Nanobody design against a Bacillus AP2-like integrase N-terminal domain-containing protein

Target sequence: MKKRTKYDDVYIDDNGVIFYQIECQSEGKRIRKKCKVGSDGKPFLSAFEAHKEVTRLKRELNQRRSNDHL

Starting nanobody (both chains numbered sequentially): QVQLQESGGGLVQAGGSLRLSCAASGSISSISAEDWDRQAPGKQRELVATINSKGTTEYADSVKGRFTISRDNAKNTVYLQMNSLKPEDTAVYYCNAEVEQSRYEYISYWGQGTQVTVSS

Predicted structure:
């Protein structure tokens, strides 16, 4: 069971582990990615750290989509 | 990759029952949990029921006592038995499978959905 934080897409599990979930397209299918670590491979120390990672990932995904058609 | 196929939806009178099925195929060995979600027109998608690999289940409050999730491991199929249906249960129902990619990373897939319509 997961608990919501004040940040969209950022949650805490029953063990107190902070994770993010984002929805994106992969090979034409909608998927959800869930991850317990940042890009550095380390657990998040706060929900804010996870929120920053989600924001960065969403920006990268949007940039790739924009570049496909130019 | 995991493919999910829902079936069993349809039109039913209030008070009636339906059983939804979700057959999984592809790279299914690392599925850690399976869910039924639903989305009614103009509303956000909501979790209805979940079952993990240990068989532990959890339900949305709105369906407790009326819906039962179960899994047949031999058929790689998850079921949602829906009893005492209400017009409020009208929605597209989606099966979701969460697949462990590594110790820290999971990817979930949805099926295409099956329509359930409950008339009064």
């Amino acid at each position: 069971m997961k608990k919501r934080t004040k940040y969209d897409d950022v949650y805490i599990d029953d063990n107190g582990v902070i994770f993010y979930q984002i929805e994106c397209q992969s090979e034409g299918k909608r998927i959800r990615k869930k991850c317990k670590v940042g890009s550095d491979g380390k657990p998040f120390l706060s929900a804010f750290e996870a929120h920053k990672e989600v924001t960065r990932l969403k920006r990268e995904l949007n940039q790739r989509r924009s570049n496909d058609h130019l | 990759q995991v493919q999910l196929q829902e079936s069993g939806g349809g039109l039913v009178q209030a008070g009636g029952s339906l059983r939804l099925s979700c057959a999984a195929s592809g790279s299914i060995s690392s599925i850690s949990a399976e869910d039924w979600d639903r989305q009614a027109p103009g509303k956000q998608r909501e979790l209805v029921a979940t079952i993990n690999s240990k068989g532990t289940t959890e339900y949305a409050d709105s369906v407790k006592g009326r819906f039962t999730i179960s899994r047949d491991n031999a058929k790689n199929t998850v079921y949602l038995q829906m009893n005492s249906l209400k017009p409020e249960d009208t929605a597209v129902y989606y099966c979701n499978a969460e697949v462990e990619q590594s110790r820290y990373e999971y990817i979930s897939y949805w099926g295409q959905g099956t329509q359930v319509t409950v008339s009064s």

All structures and binding effects here were predicted by computation, and none is an experimental finding.

The first step, Glu98Asp/Tyr104Phe in the binder's CDR3, gave much poorer predicted binding. In the parent, Glu98 formed a salt bridge with target Lys34, while Tyr104 lay against Lys36 and Val37 and made a backbone hydrogen bond with Lys36. The variant could not be placed reliably, so the effects of shortening the acid and removing the hydroxyl remained unresolved.

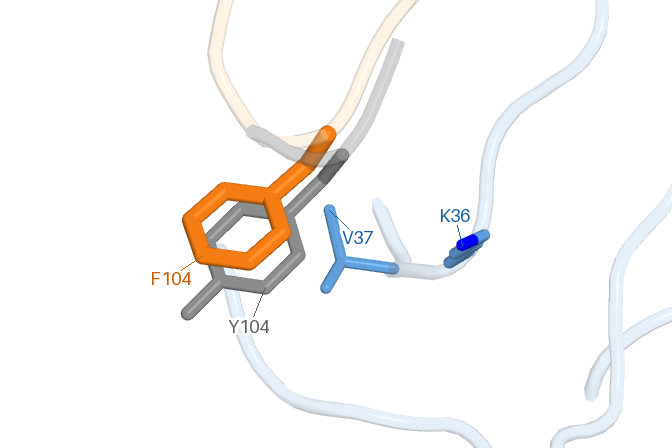
Tyr104Phe overlaid on the parent's pose near Lys36 and Val37, with the old side chain gray, the new one orange and target residues blue. Here and below, any dashes link polar atoms that lie close in one sampled model; the description keeps to bonds found in a majority of the models.

With Glu105Trp/Ser108Glu in CDR3, predicted binding fell sharply. Glu105 had paired with target Lys33, and Ser108 had hydrogen-bonded to Arg32 through both backbone and side chain. No dependable pose emerged, though added bulk at either site could have disturbed the fit.

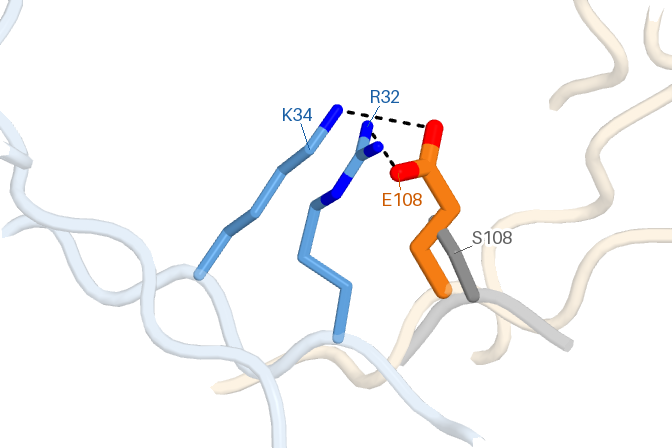
Ser108Glu with target Arg32 and Lys34.

Ile107Asp, also in CDR3, lowered predicted affinity relative to the parent. Ile107 had rested on target Ile31, a hydrophobic contact that a short, charged side chain would replace poorly. That explanation was tentative because the variant's position was uncertain.

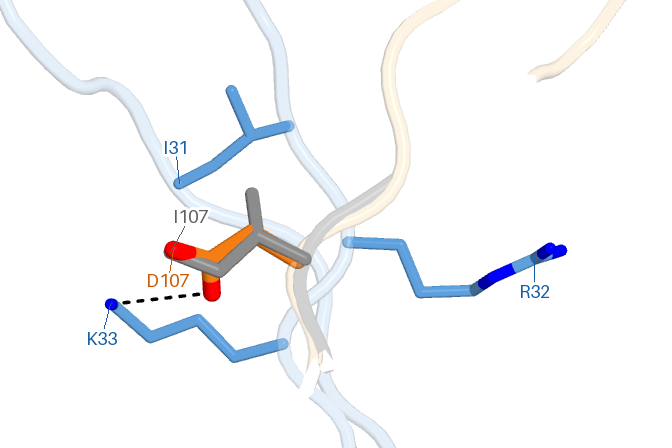
Ile107Asp with target Ile31, Arg32 and Lys33.

Computationally, Asp35Glu/Glu105Arg bound better than the parent, and both changes were carried forward. In CDR1, Glu35 kept the salt bridge to target Arg32. Arg105 gave up the Lys33 pairing but reached across Cys35 and Val37 to hydrogen-bond with the Gly38 backbone. These contacts may have outweighed the losses, which included framework Arg45's salt bridge to target Glu23, but neither change was tested alone.

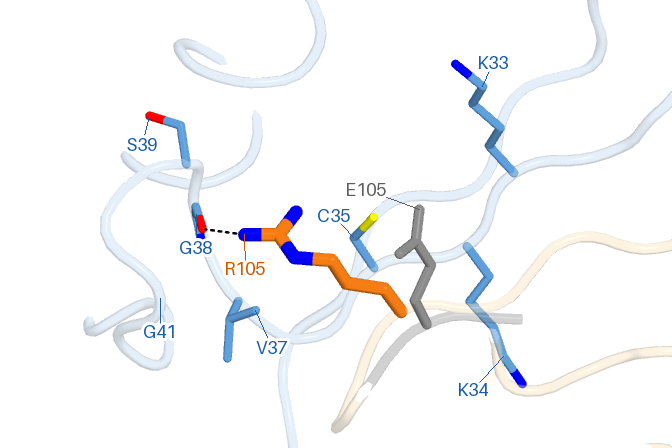
Glu105Arg with target Lys33 through Ser39, and Gly41, excluding Lys36.

The result for Arg105Gln was poorer predicted binding. Glutamine still touched target Cys35 but lost Val37 and the hydrogen bond to Gly38, suggesting that arginine's reach had been useful. Arg105 stayed.

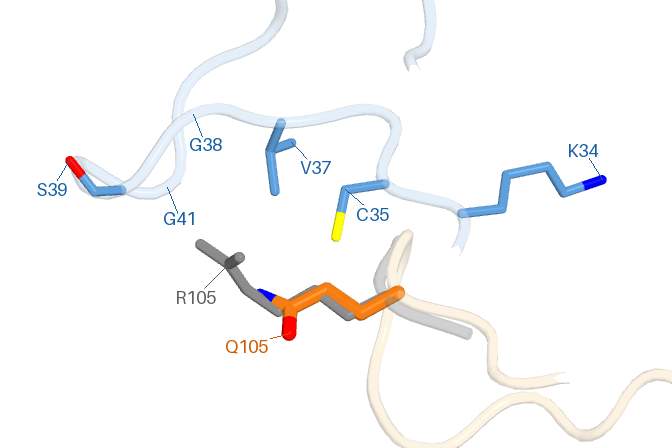
Arg105Gln with target Lys34, Cys35, Val37, Gly38, Ser39 and Gly41.

Making Arg103Ser/Tyr106Thr in CDR3 sent predicted binding far down. Residue 103 only grazed the target before and after. Thr106 kept the backbone hydrogen bond and packing with target Lys34 but no longer covered Lys36, and neighboring Arg105 lost Val37 and Gly38. An aromatic ring can lie along the hydrocarbon stems of lysines, so its removal was the likelier cause.

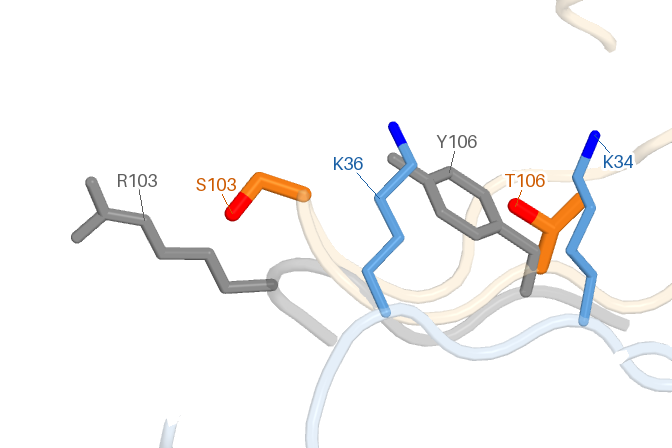
Tyr106Thr and Arg103Ser with target Lys34 and Lys36.

Modelled affinity with Ser108Val was below the parent's. Valine retained serine's backbone hydrogen bond and packing with target Arg32. However, binder Glu35 lost its salt bridge to that arginine, and binder Arg45 now sat near its like charge. The branched side chain may have crowded the site, at a cost that a new hydrogen bond from binder Gln44 to target Arg4 did not offset.

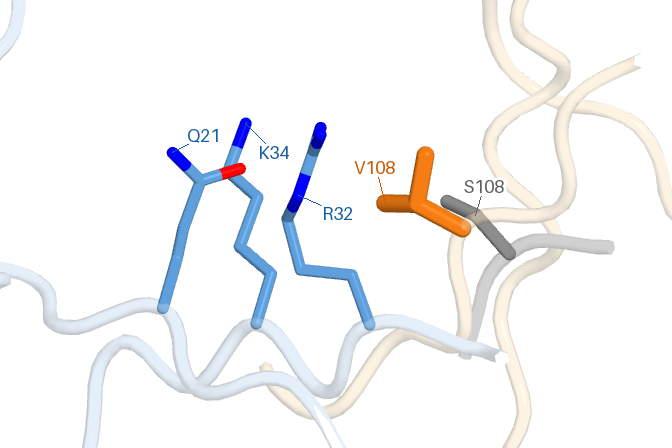
Ser108Val with target Gln21, Arg32 and Lys34.

In the calculations, Glu58Val in CDR2 bound comparably to the parent. It traded a hydrogen bond to the target's Met1 backbone for packing on Met1 and removed an acid from beside Asp14. These effects either balanced or mattered little, and Glu58 stayed.

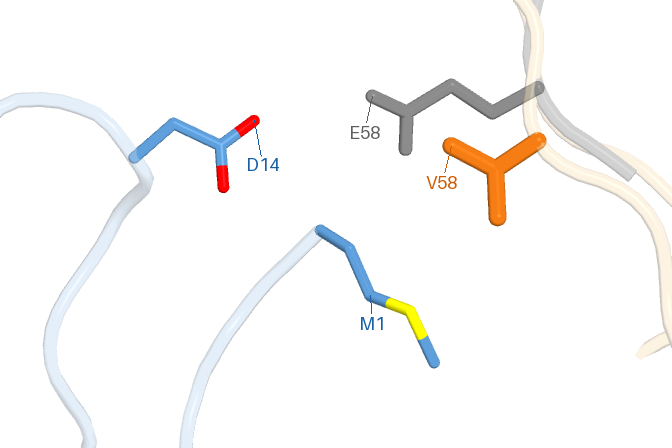
Glu58Val with target Met1 and Asp14.

For Glu35Asp/Tyr106Asp, the prediction was much weaker binding. The parent's Glu35 had paired with target Arg32, and its Tyr106 had covered Lys34 and Lys36; the variant gave no trustworthy pose. Since Asp35 had paired with Arg32 in the starting design, suspicion fell on losing the ring at 106, even to an acid beside two lysines.

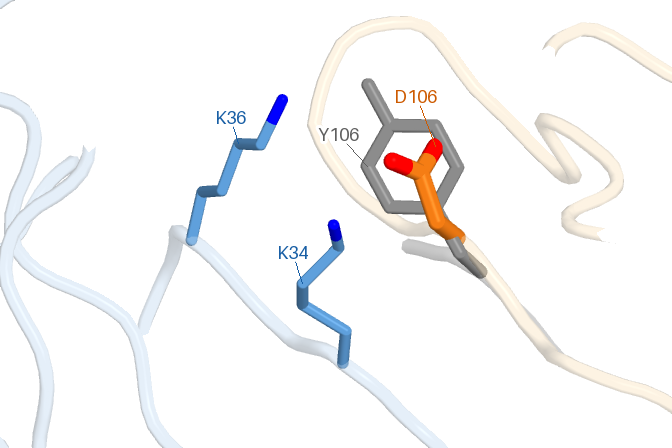
Tyr106Asp with target Lys34 and Lys36.

With Arg105Gln/Ser108Gly, predicted binding rose, and this variant became the parent. Gln105 again touched only target Cys35. Gly108 kept the backbone hydrogen bond to Arg32 without packing against it, while binder Ile107 gained contact with Lys33 and framework Trp110 lost contact with Arg32. Arg105Gln alone had hurt the same parent, so the gain pointed to Gly108, which perhaps let the backbone settle more comfortably against the target strand.

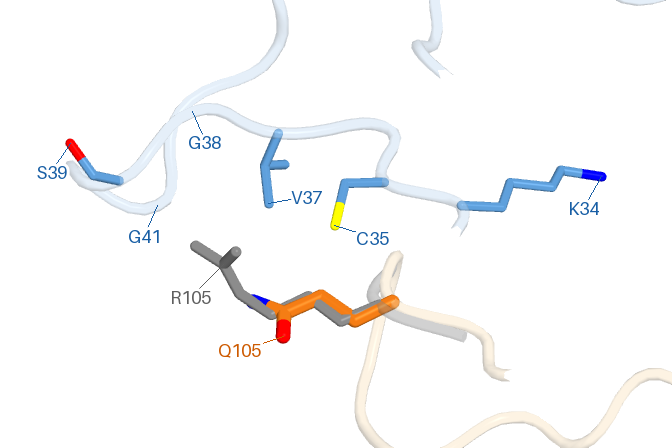
Arg105Gln with target Lys34, Cys35, Val37, Gly38, Ser39 and Gly41.

Tyr104Glu/Ile107Glu left predicted affinity about level and was not kept. Glu104 preserved tyrosine's contacts with target Lys36 and Val37. Glu107 exchanged packing on Ile31 and Lys33 for a salt bridge to Lys33, which may have compensated in a way the shorter aspartate had not. Elsewhere, binder Trp110 regained contact with Arg32, and Asn96 lost its hydrogen bond to it.

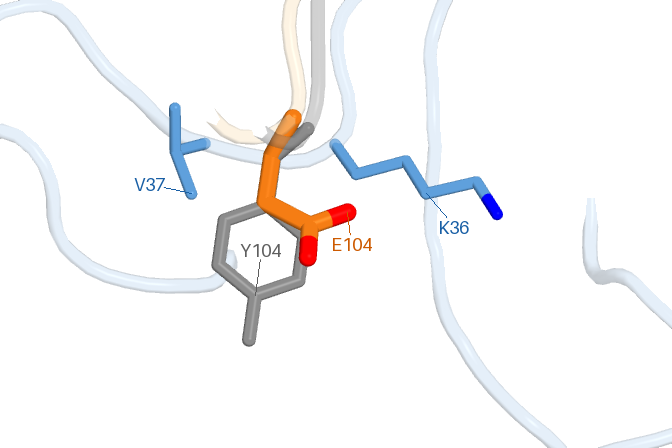
Tyr104Glu with target Lys36 and Val37.

Applied to the current parent, Glu98Asp/Tyr104Phe was computed to bind far less well. Asp98 paired with target Arg32 instead of Lys34. Phe104 kept the backbone hydrogen bond to Lys36 and contact with Val37, but neither it nor Tyr106 packed against Lys36 any longer. The shorter acid may have shifted the loop, although the two changes were not separated.

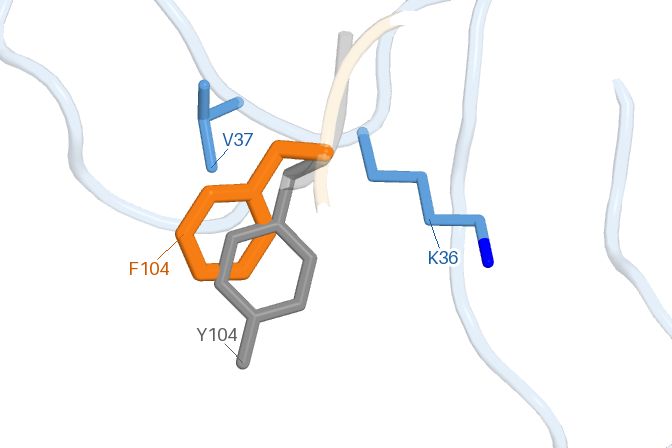
Tyr104Phe with target Lys36 and Val37.

The outcome for Glu58Arg/Asn96Val was poorer predicted binding. Arg58 gave up the contacts with target Met1 and turned the like-charge pairing with Asp14 into a salt bridge. Val96 in CDR3 could not reproduce asparagine's hydrogen bond to Arg32, and binder Trp110 lost its own to Glu23. Those losses may have mattered more than the added salt bridges, which also joined binder Arg45 to Glu23 and binder Glu98 to Arg32.

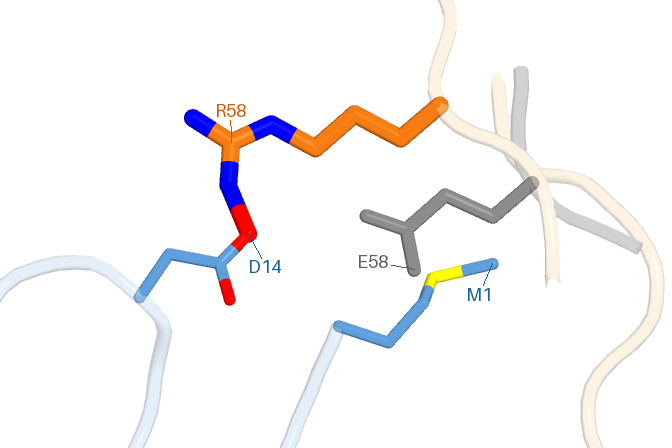
Glu58Arg with target Met1 and Asp14.

When Tyr104Gly was made, predicted binding went up, and the change was carried forward. Glycine kept the backbone hydrogen bond to target Lys36 while giving up the packing on Lys36 and Val37. The contacts did not explain the gain; glycine's wider range of backbone angles may have eased the loop into place.

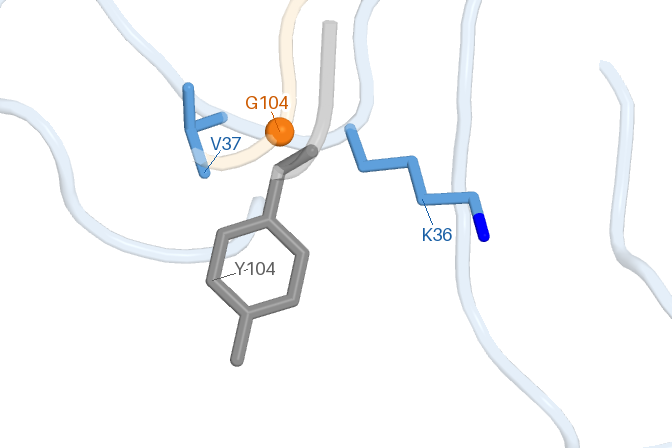
Tyr104Gly with target Lys36 and Val37.

Modelled affinity for Gly104Leu/Gly108Leu was far below the parent's, with no reliable placement on the target. The glycines had made backbone hydrogen bonds to target Lys36 and Arg32, respectively. Position 104 had already accommodated tyrosine and glutamate, so crowding at 108 seemed the more plausible problem.

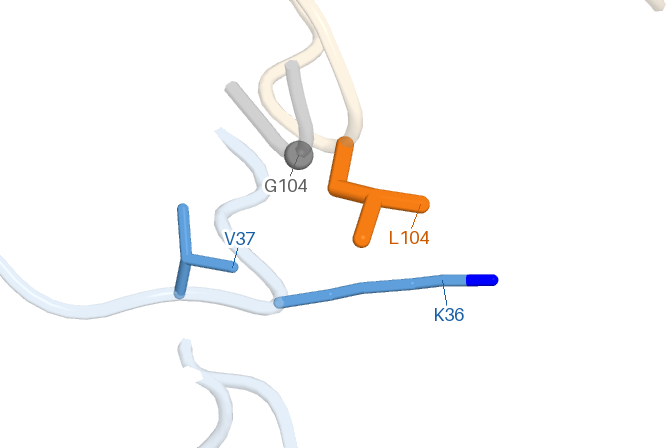
Gly104Leu with target Lys36 and Val37.

Computationally, Tyr106Phe bound about as well as the parent. Phenylalanine preserved the backbone hydrogen bond to target Lys34 and the packing on Lys34 and Lys36, suggesting that the ring mattered and the hydroxyl added little. Tyr106 stayed.

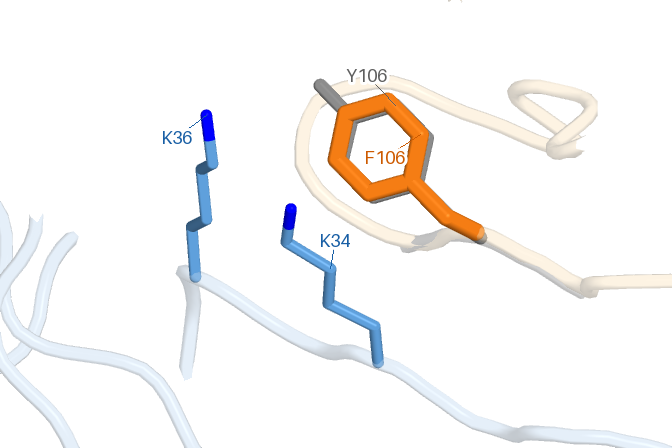
Tyr106Phe with target Lys34 and Lys36.

Ile107Asn/Gly108Asn gave much poorer predicted binding. Asn107 replaced packing on target Ile31 and Lys33 with a hydrogen bond to Lys33. Asn108 kept the backbone bond and put a side chain back against Arg32, while binder Trp110 lost its hydrogen bond and packing with Glu23. Lost hydrophobic contact and renewed crowding could both have contributed.

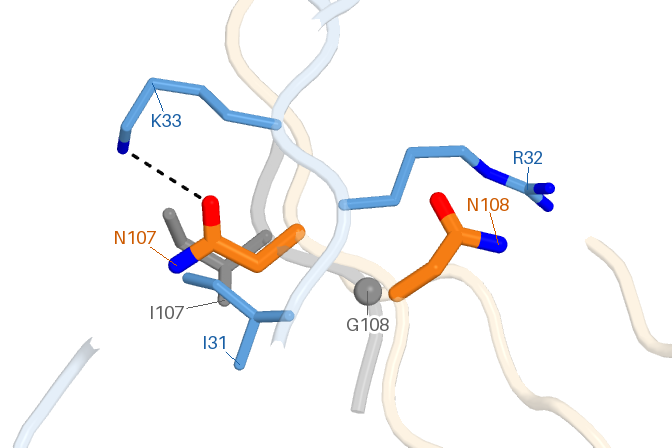
Ile107Asn and Gly108Asn with target Ile31, Arg32 and Lys33.

The best design carried Asp35Glu/Tyr104Gly/Glu105Gln/Ser108Gly relative to the start. It was predicted to bind far better, with a confidently modelled interface.

Final sequence: QVQLQESGGGLVQAGGSLRLSCAASGSISSISAEEWDRQAPGKQRELVATINSKGTTEYADSVKGRFTISRDNAKNTVYLQMNSLKPEDTAVYYCNAEVEQSRGQYIGYWGQGTQVTVSS

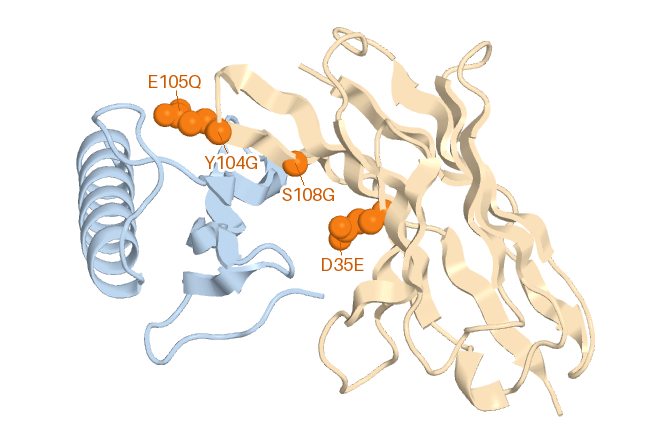
The final complex, with the target pale blue, the binder pale orange and side chains that differ from the start as orange spheres.

The predictions favored a CDR3 lying along the target's Ile31 to Lys36 stretch, with backbone hydrogen bonds from binder positions 104, 106 and 108 to Lys36, Lys34 and Arg32. Glycine did best at 104 and 108, while an aromatic ring at 106 covered the two lysines. Binder Ile107, Tyr109 and Trp110 packed around target Ile31, with Trp110 also hydrogen-bonding to Glu23. Glutamates at binder positions 35 and 98 paired with target Arg32 and Lys34. At 105, glutamine sufficed alongside Gly108, although arginine had done better in the only direct comparison. Position 58 tolerated valine.

The predictions disfavored side chains larger than serine at 108, loss of the ring at 106, and short polar residues at 107, although glutamate was tolerated there alongside Glu104. Variants with Asp98 or Val96 also fared poorly. Much of this evidence came from paired changes, so individual blame remained uncertain. Despite the target's many basic residues, adding acids was no dependable route to better predicted binding, and preserving the backbone pairing with a close side-chain fit appeared to matter more.